Interviewer: The target is an AB hydrolase-1 domain-containing protein from a Deltaproteobacteria bacterium: MPDKKMMLLHGLGVDHRMWNFTRQRLVSEAEIFAPDLPGFGFKEPFGELSSVSVETYADHVAEQIRSTGAESVALAGYSFGGTIALLTALRHPELVSSLALVCTSACWYSGREFTRPLLRAPFSNIGMLFLGVGMRWALTRYIKGKRNREVMLDMMKRADRRTEVHILNLLGDLDLRPRLTELKVPVTVIAGGRDLIAKPRHQLEFAKGIKNVDLHLEPALDHYYCVSEPRLLASRLENFLER

The starting nanobody, numbered sequentially along its chain, is: QVQLQESGGGLVQAGGSLTLSCAVSGLTPDILTLGWFRQAPGKEREFVAAIALLIGKTYYTDSVKGRFTISRDNAKNTVFLQMNSLKPEDTAVYYCAASNFLSNMRPYRPSDFNYWGQGTQVTVSS

The two are predicted to dock like this:
């Protein structure tokens, strides 16, 4: 096997540590990179948020890929990080040899267009409150042990709230579905059948638009797949690396 | 719980045609793919054809392309395999199957499917 490098992008409100349980179960020889995105974890936010776009994040990820020294990486993204991984593959196709889209969407408002204003100011603050409740619910439901729960809470504390609200505003205007046909690399979609945020319909939109796609839809799993079934997620990522 | 029941198998002469049916009950929204596999005596189960339910795309193994057609009657939850220009090597037990997995580029494998029917025998005489 050629030397393989995989980059893992975290979701909104968390950081690279969301991957900890999954990474422990990977058996591949691939070198793993899990950067913090600006505004999350240990990474400072971008300076002027009004100039920050989803492309700003995709170009930042491209710079992170180049800093690995690899010509290209297998790129995986979770939730918000999945949308950024998708856009990175569209904008910088030479840097991405394969793409994994985990619990994510090309258009977060698809199938619920009347709720689109809730992604925008002033209602995006309310949207963040609901997402925060969901993360705290998942913390108590799926994460065992006080230390592990403290890490999850620390990730949520470190997230820059202004950055989070700004990202929701950006996602309210974003529709990447028309660009899915541009993807030439193997794509693996990994999602939960009970995911109320990245709904099954969003996964079928990937399957309709992407030329080379494998889709795994787990009937009992929700948006918190990375903490509820890290062994299964690792297994799906192993298969992804072999494509 | 998804349940699958095949029908329509039988004996047919080479060059003939046969239509298999699969009655599907208990279909859940996470089921993405319905398909047909076959197993000849002493051989491993092999992929024949599949249909992706909500996007309508069909997939075939190379040896049956142009001869077999998979289709679906959404109203009756029935999947069909129309088999034309049958050859003796098409003789096998044919299985209907369902999966929460979808691929649009690679041949399906038995391990990709979660639910199976009991099979129906197709015998093609020379």
């Amino acid at each position: 096997m050629p030397d393989k490098k995989m980059m893992l992008l975290h979701g909104l409100g968390v950081d690279h540590r969301m991957w900890n349980f999954t990474r422990q179960r990977l058996v591949s020889e691939a070198e793993i990179f899990a950067p913090d995105l600006p505004g999350f974890g240990f990474k400072e936010p971008f300076g002027e948020l009004s100039s920050v776009s989803v492309e700003t994040y995709a170009d930042h990820v491209a710079e992170q890929i180049r800093s690995t020294g690899a010509e290209s990486v297998a790129l995986a993204g979770y939730s918000f990080g999945g949308t950024i991984a998708l856009l990175t593959a569209l904008r910088h196709p030479e840097l991405v040899s394969s793409l994994a889209l985990v619990c994510t969407s090309a258009c977060w408002y698809s199938g619920r267009e009347f709720t689109r204003p809730l992604l925008r100011a002033p209602f995006s603050n309310i949207g963040m409150l609901f997402l925060g409740v969901g993360m705290r619910w998942a913390l108590t439901r799926y994460i065992k042990g006080k230390r592990n729960r403290e890490v999850m809470l620390d990730m949520m504390k470190r997230a820059d709230r202004r950055t989070e609200v700004h990202i929701l505003n950006l996602l309210g205007d974003l529709d990447l579905r028309p660009r899915l046909t541009e993807l030439k690399v193997p794509v693996t979609v990994i999602a939960g059948g009970r995911d109320l945020i990245a709904k099954p319909r969003h996964q079928l939109e990937f399957a309709k638009g992407i030329k080379n796609v494998d889709l795994h839809l787990e009937p009992a799993l929700d948006h918190y797949y990375c903490v509820s079934e890290p062994r299964l997620l690792a297994s799906r990522l192993e298969n992804f690396l072999e494509r | 719980q998804v349940q699958l029941q095949e029908s329509g198998g039988g004996l047919v002469q080479a060059g003939g045609s046969l239509t298999l049916s699969c009655a599907v009950s208990g279909l859940t929204p996470d089921i993405l793919t319905l398909g047909w596999f076959r197993q000849a005596p002493g051989k491993e189960r092999e992929f024949v054809a599949a249909i992706a339910l909500l996007i309508g795309k069909t997939y075939y193994t190379d040896s049956v392309k142009g001869r077999f057609t998979i289709s679906r009657d959404n109203a009756k939850n029935t999947v069909f395999l129309q088999m034309n220009s049958l050859k003796p090597e098409d003789t096998a037990v044919y299985y209907c199957a369902a999966s929460n997995f979808l691929s649009n580029m690679r041949p399906y494998r038995p391990s990709d499917f979660n639910y199976w029917g009991q099979g129906t025998q197709v015998t093609v005489s020379s």

Designer: Every structure and outcome here is a computer prediction, with nothing measured in a lab.

Interviewer: The first candidate is F101L, in the nanobody's CDR3. The phenylalanine rests against D214, L215 and H216 on a strand of the target. Can leucine stand in?

Designer: Predicted affinity falls sharply, and no reliable binding pose emerges. Leucine is hydrophobic too, so the loss suggests that the ring's size or flat shape matters here.

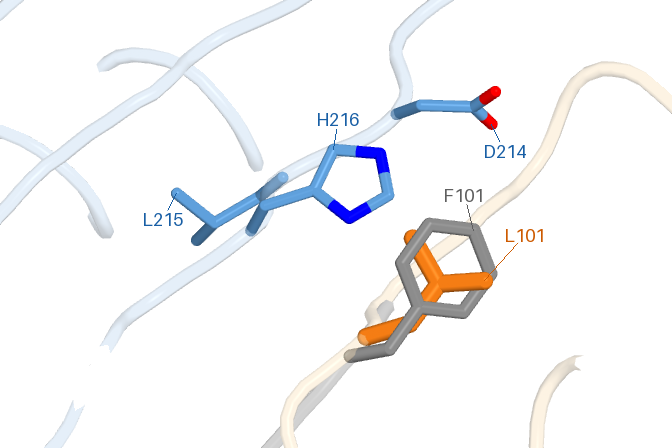
F101L beside target D214, L215 and H216, with the old side chain gray, the new one orange and the target's residues blue. In every panel, a dashed line is a polar contact in that particular model; the discussion ignores those that don't recur across predictions.

Interviewer: What about L102I/S103V in the same loop? L102 touches target A207 and makes a backbone hydrogen bond with L215, while S103 hydrogen-bonds to target D214.

Designer: That brings a large fall in predicted affinity, with no dependable pose. Valine has no hydroxyl to offer D214, and both new side chains branch close to the backbone, which might crowd the strand. Either substitution could be responsible.

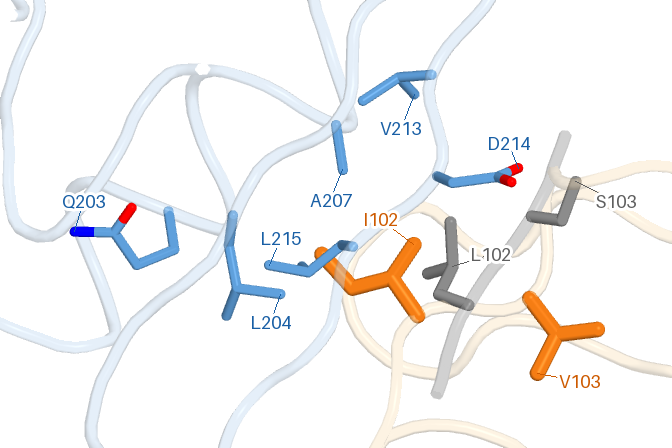
L102I/S103V laid onto the earlier design's pose, with target L204, A207, D214 and L215.

Interviewer: Suppose F101N puts a polar amide where the ring meets the target's D214 to H216 stretch.

Designer: Predicted affinity falls far below the starting design's, and the nanobody's placement is uncertain. Asparagine could in principle hydrogen-bond there, but that apparently doesn't replace a broad aromatic surface.

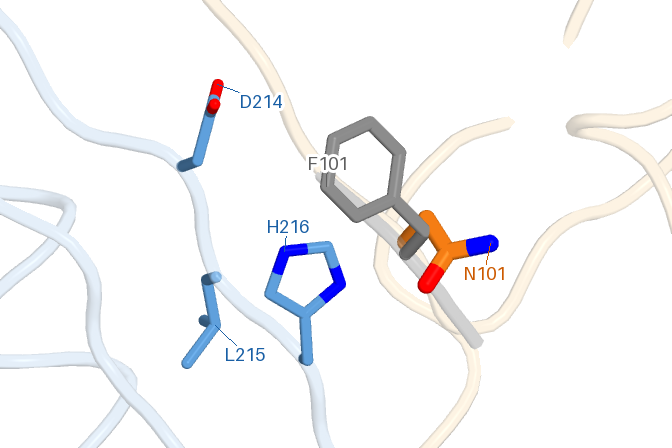
F101N with target D214, L215 and H216.

Interviewer: Next is L32V/S103M. L32, in CDR1, lies against target L215 and L217, and S103 has its bond to D214.

Designer: The pair makes predicted affinity fall steeply, leaving no trustworthy pose. Valine may be too short to reach the leucines, and methionine gives up the hydroxyl while adding bulk. I can't separate those effects.

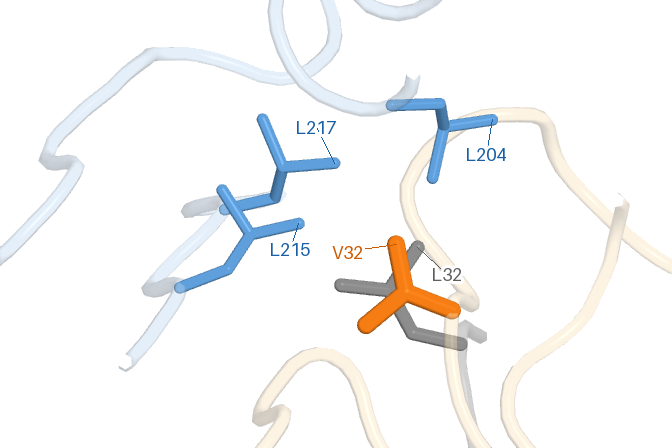
L32V with target L204, L215 and L217.

Interviewer: How does N100G/N104D fare? In CDR3, N100 touches target L217 and hydrogen-bonds to its backbone through both main chain and side chain. N104 bonds to the backbone of target I210, K211 and V213.

Designer: Predicted affinity falls heavily, and the complex can't be modelled with confidence. Asparagine's amide can donate hydrogen bonds to backbone carbonyls, whereas aspartate's carboxylate cannot. Glycine also removes a side chain and may loosen the loop, so both are plausible causes.

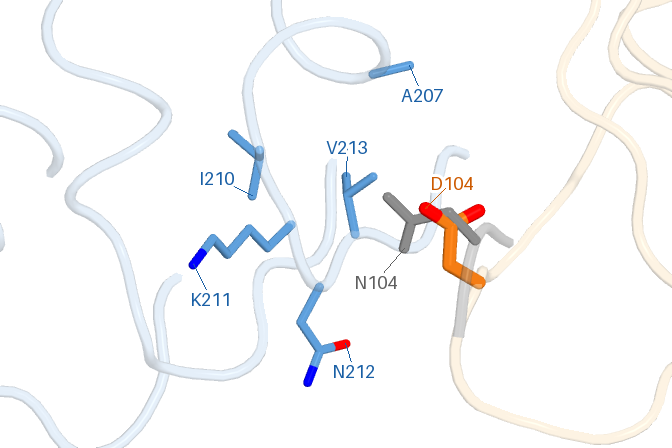
N104D laid onto the earlier design's pose, with target I210, K211, N212 and V213.

Interviewer: Take L54S/N100D. L54, in CDR2, contacts L204 on a target helix, and N100 sits at L217.

Designer: There is a clear fall in predicted affinity, without a reliable pose. Serine may forfeit a hydrophobic contact, or aspartate may be uncomfortable carrying a charge beside L217. The starting design remains the best design so far.

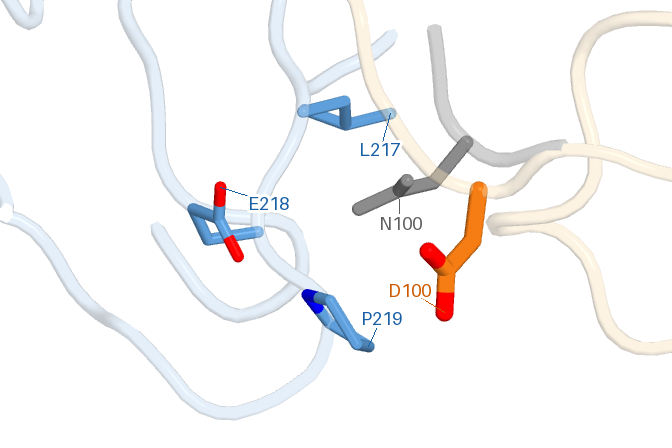
N100D laid onto the earlier design's pose, with target L217, E218 and P219.

Interviewer: And N100Y alone, replacing the amide that bonds to target L217 with an aromatic ring?

Designer: Predicted affinity rises sharply, making this the best design so far. Y100 keeps the main-chain bond to L217, loses the side-chain one, and now lies against P219 in a target loop. Aromatic rings pair well with proline, and that contact seems to be worth more than the amide's bond.

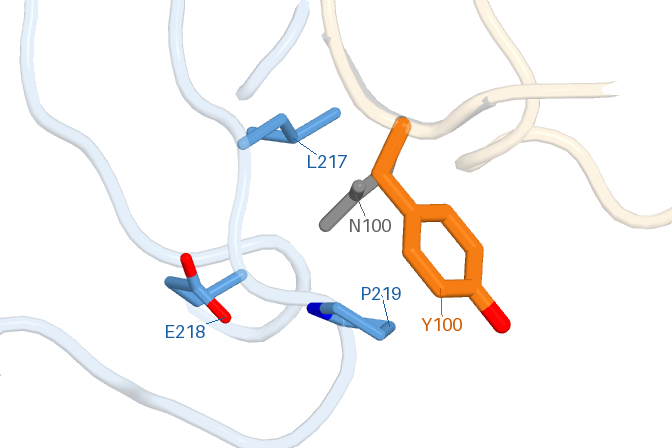
N100Y with target L217, E218 and P219.

Interviewer: With Y100 in place, consider L102I/S103N. Here L102 has its backbone bond to target L215, and S103 its hydrogen bond to D214.

Designer: Predicted affinity falls, so neither is kept. I102 preserves the backbone bond, but N103 only grazes V213 and D214, and the nanobody's N104 stops packing against V213. Serine's short reach may be what suits D214, although every candidate that replaces it also carries another substitution.

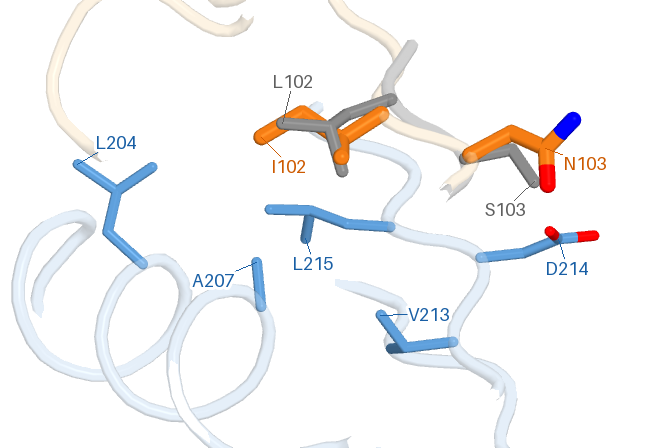
L102I/S103N with target L204, A207, V213, D214 and L215.

Interviewer: What happens with D30S/I55L? D30, in CDR1, touches target P219, and I55, in CDR2, just brushes L204 and K208.

Designer: Predicted affinity holds about level. S30 still touches P219, and L55 settles against A207 and K208 without any evident net benefit. The acid at position 30 looks dispensable, at least in this pairing. The N100Y design stays the best design so far.

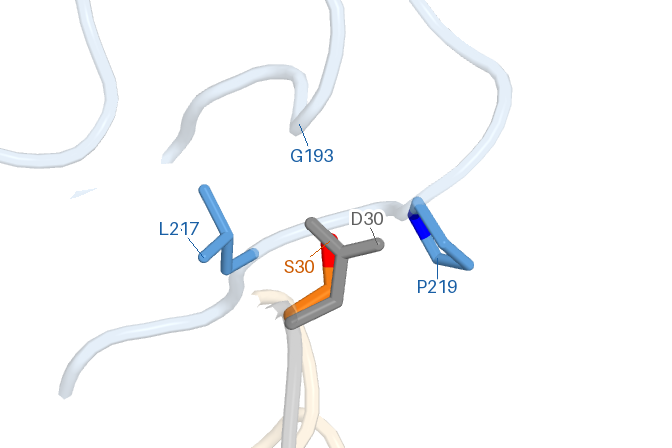
D30S with target G193, L217 and P219.

Interviewer: Now L54W/M105Y. L54 meets target L204, and M105, in CDR3, rests on target N212.

Designer: With these, predicted affinity rises, and both carry forward. W54 and Y105 keep the same partners. The nanobody's I55 now presses against A207 and K208, while its R106 loses a salt bridge to D214. The larger rings may cover the target more fully, but neither can take the credit alone.

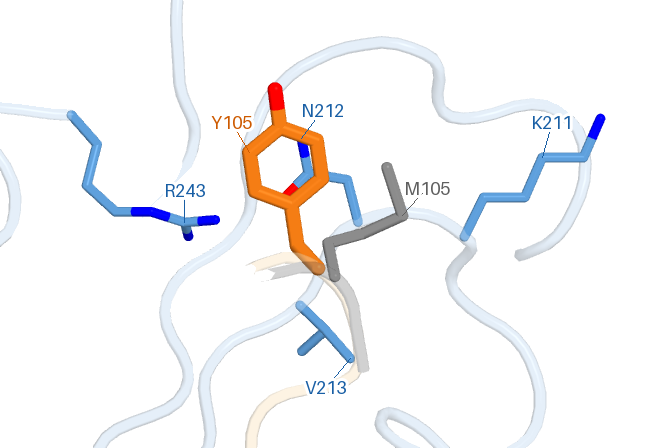
M105Y with target K211, N212, V213 and R243.

Interviewer: How about L32I/Y100W? L32 contacts target L215 and L217, while Y100 has P219 and the backbone bond to L217.

Designer: Predicted affinity falls, and both are set aside. Yet I32 adds L204 to its neighbors, W100 keeps the bond and spreads over L217, E218 and P219, and the nanobody's D30 reaches L217. These contacts don't explain the loss, and they show that touching more of the target need not mean a better fit.

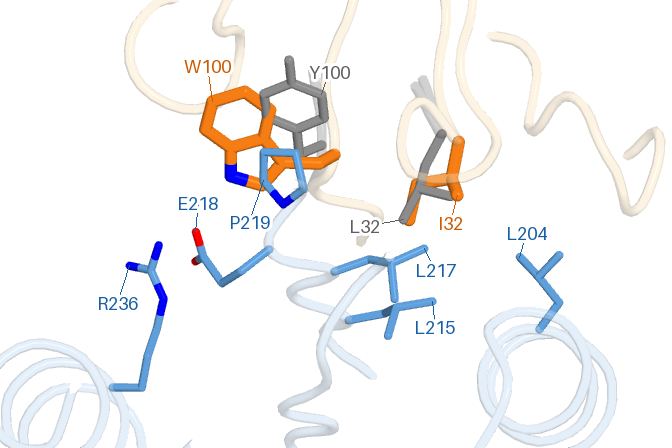
L32I/Y100W with target L204, L215, L217, E218 and P219.

Interviewer: Then there is D30L/R106H. D30 sits against target P219, and R106, in CDR3, now makes only glancing contact with D214.

Designer: A rise in predicted affinity makes this the best design so far. L30 nestles among G193, P200, L217 and P219, a nonpolar patch that plausibly suits leucine better than aspartate. H106 hydrogen-bonds to D214. Either or both could account for the gain.

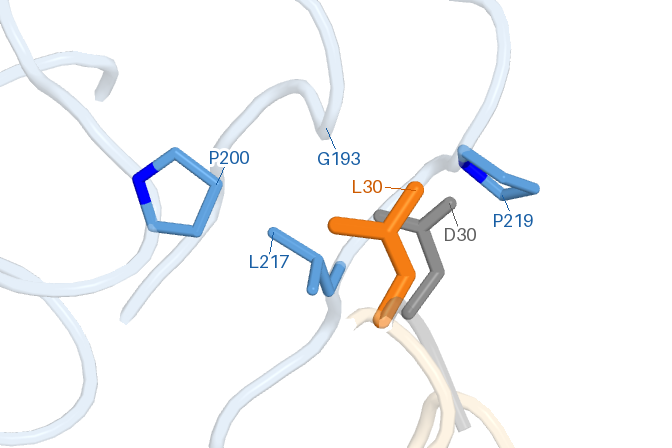
D30L with target G193, P200, L217 and P219.

Interviewer: What does I55V/L102A do? I55 leans on target K208, and L102 touches A207 as well as bonding to the backbone of L215.

Designer: Predicted affinity falls a long way. V55 has no consistent contact with the target, and A102 keeps the backbone bond but loses A207, which the nanobody's W54 now touches. Shortening both side chains probably leaves the helix poorly covered, though I can't say which matters more.

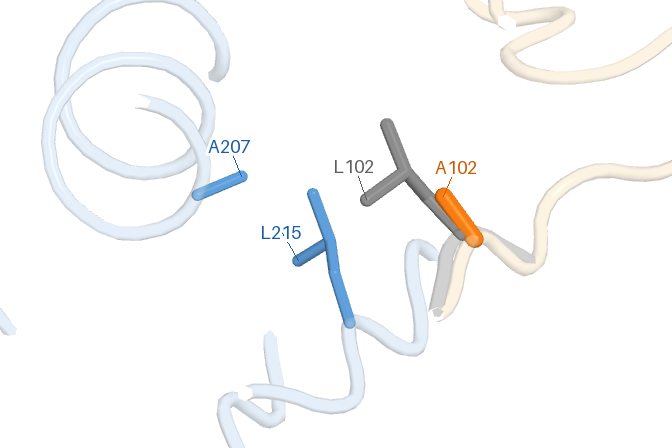
L102A with target A207 and L215.

Interviewer: On the best design so far, F101 still spans target D214, L215 and H216. What comes of F101S?

Designer: It makes predicted affinity fall clearly, so phenylalanine stays. S101 forms a hydrogen bond to H216 but gives up the packing along the strand. Taken with leucine and asparagine, this suggests that the position needs the ring's broad surface.

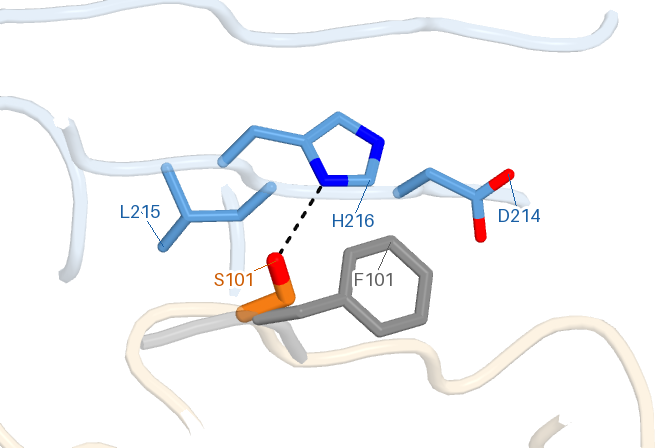
F101S with target D214, L215 and H216.

Interviewer: And Y105W? In this design, Y105 lies against target N212, V213 and R243, and hydrogen-bonds to R243.

Designer: Predicted affinity is essentially unchanged, and tyrosine is retained. W105 keeps those neighbors, adds P186, and hydrogen-bonds to N212 instead of R243. The site seems to accept either ring, perhaps because one bond makes up for the other.

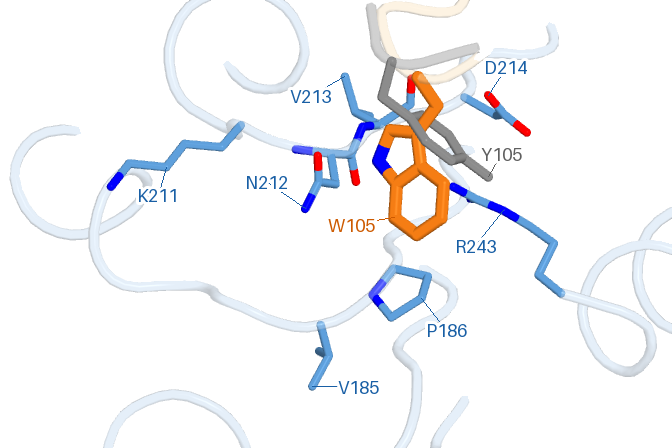
Y105W with target P186, N212, V213 and R243.

Interviewer: Which design comes out best overall?

Designer: The one carrying D30L/L54W/N100Y/M105Y/R106H. Its predicted affinity is far above the starting design's, and its interface is modelled with confidence. Its sequence is: QVQLQESGGGLVQAGGSLTLSCAVSGLTPLILTLGWFRQAPGKEREFVAAIALWIGKTYYTDSVKGRFTISRDNAKNTVFLQMNSLKPEDTAVYYCAASYFLSNYHPYRPSDFNYWGQGTQVTVSS

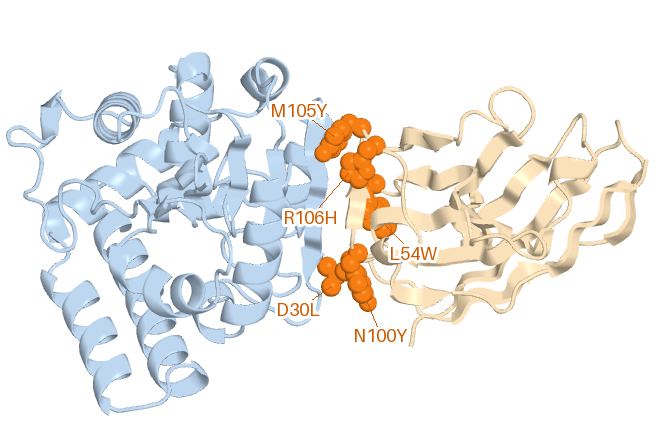
The whole final complex, with the target pale blue, the nanobody pale orange and the side chains that differ from the start as orange spheres.

Interviewer: So what does this target want from a binder?

Designer: The predictions favor a CDR3 that runs along the target's N212 to L217 strand, held by backbone hydrogen bonds from nanobody positions 100, 102 and 104. Along that loop, they favor tyrosine at 100 against target P219, phenylalanine at 101 over D214 to H216, and tyrosine or tryptophan at 105 near N212 and R243. The favored polar partners are serine at 103 and histidine at 106 for target D214, and asparagine at 104 for the backbone of I210, K211 and V213.

Around the strand, they favor hydrophobic cover. The nanobody's L30 and L32 lie on the patch around target L217, while its W54, I55 and L102 meet the helix at L204, K208 and A207, respectively.

They disfavor swapping F101 for a smaller side chain, even one that gains a hydrogen bond. They also argue against replacing S103, putting aspartate at 100 or 104, shortening the side chains that face the helix, and combining isoleucine at 32 with tryptophan at 100. Apart from the preferences at 100 and 101 and the tolerance at 105, this advice rests on modelled contacts and paired substitutions, so it is less certain for any single position.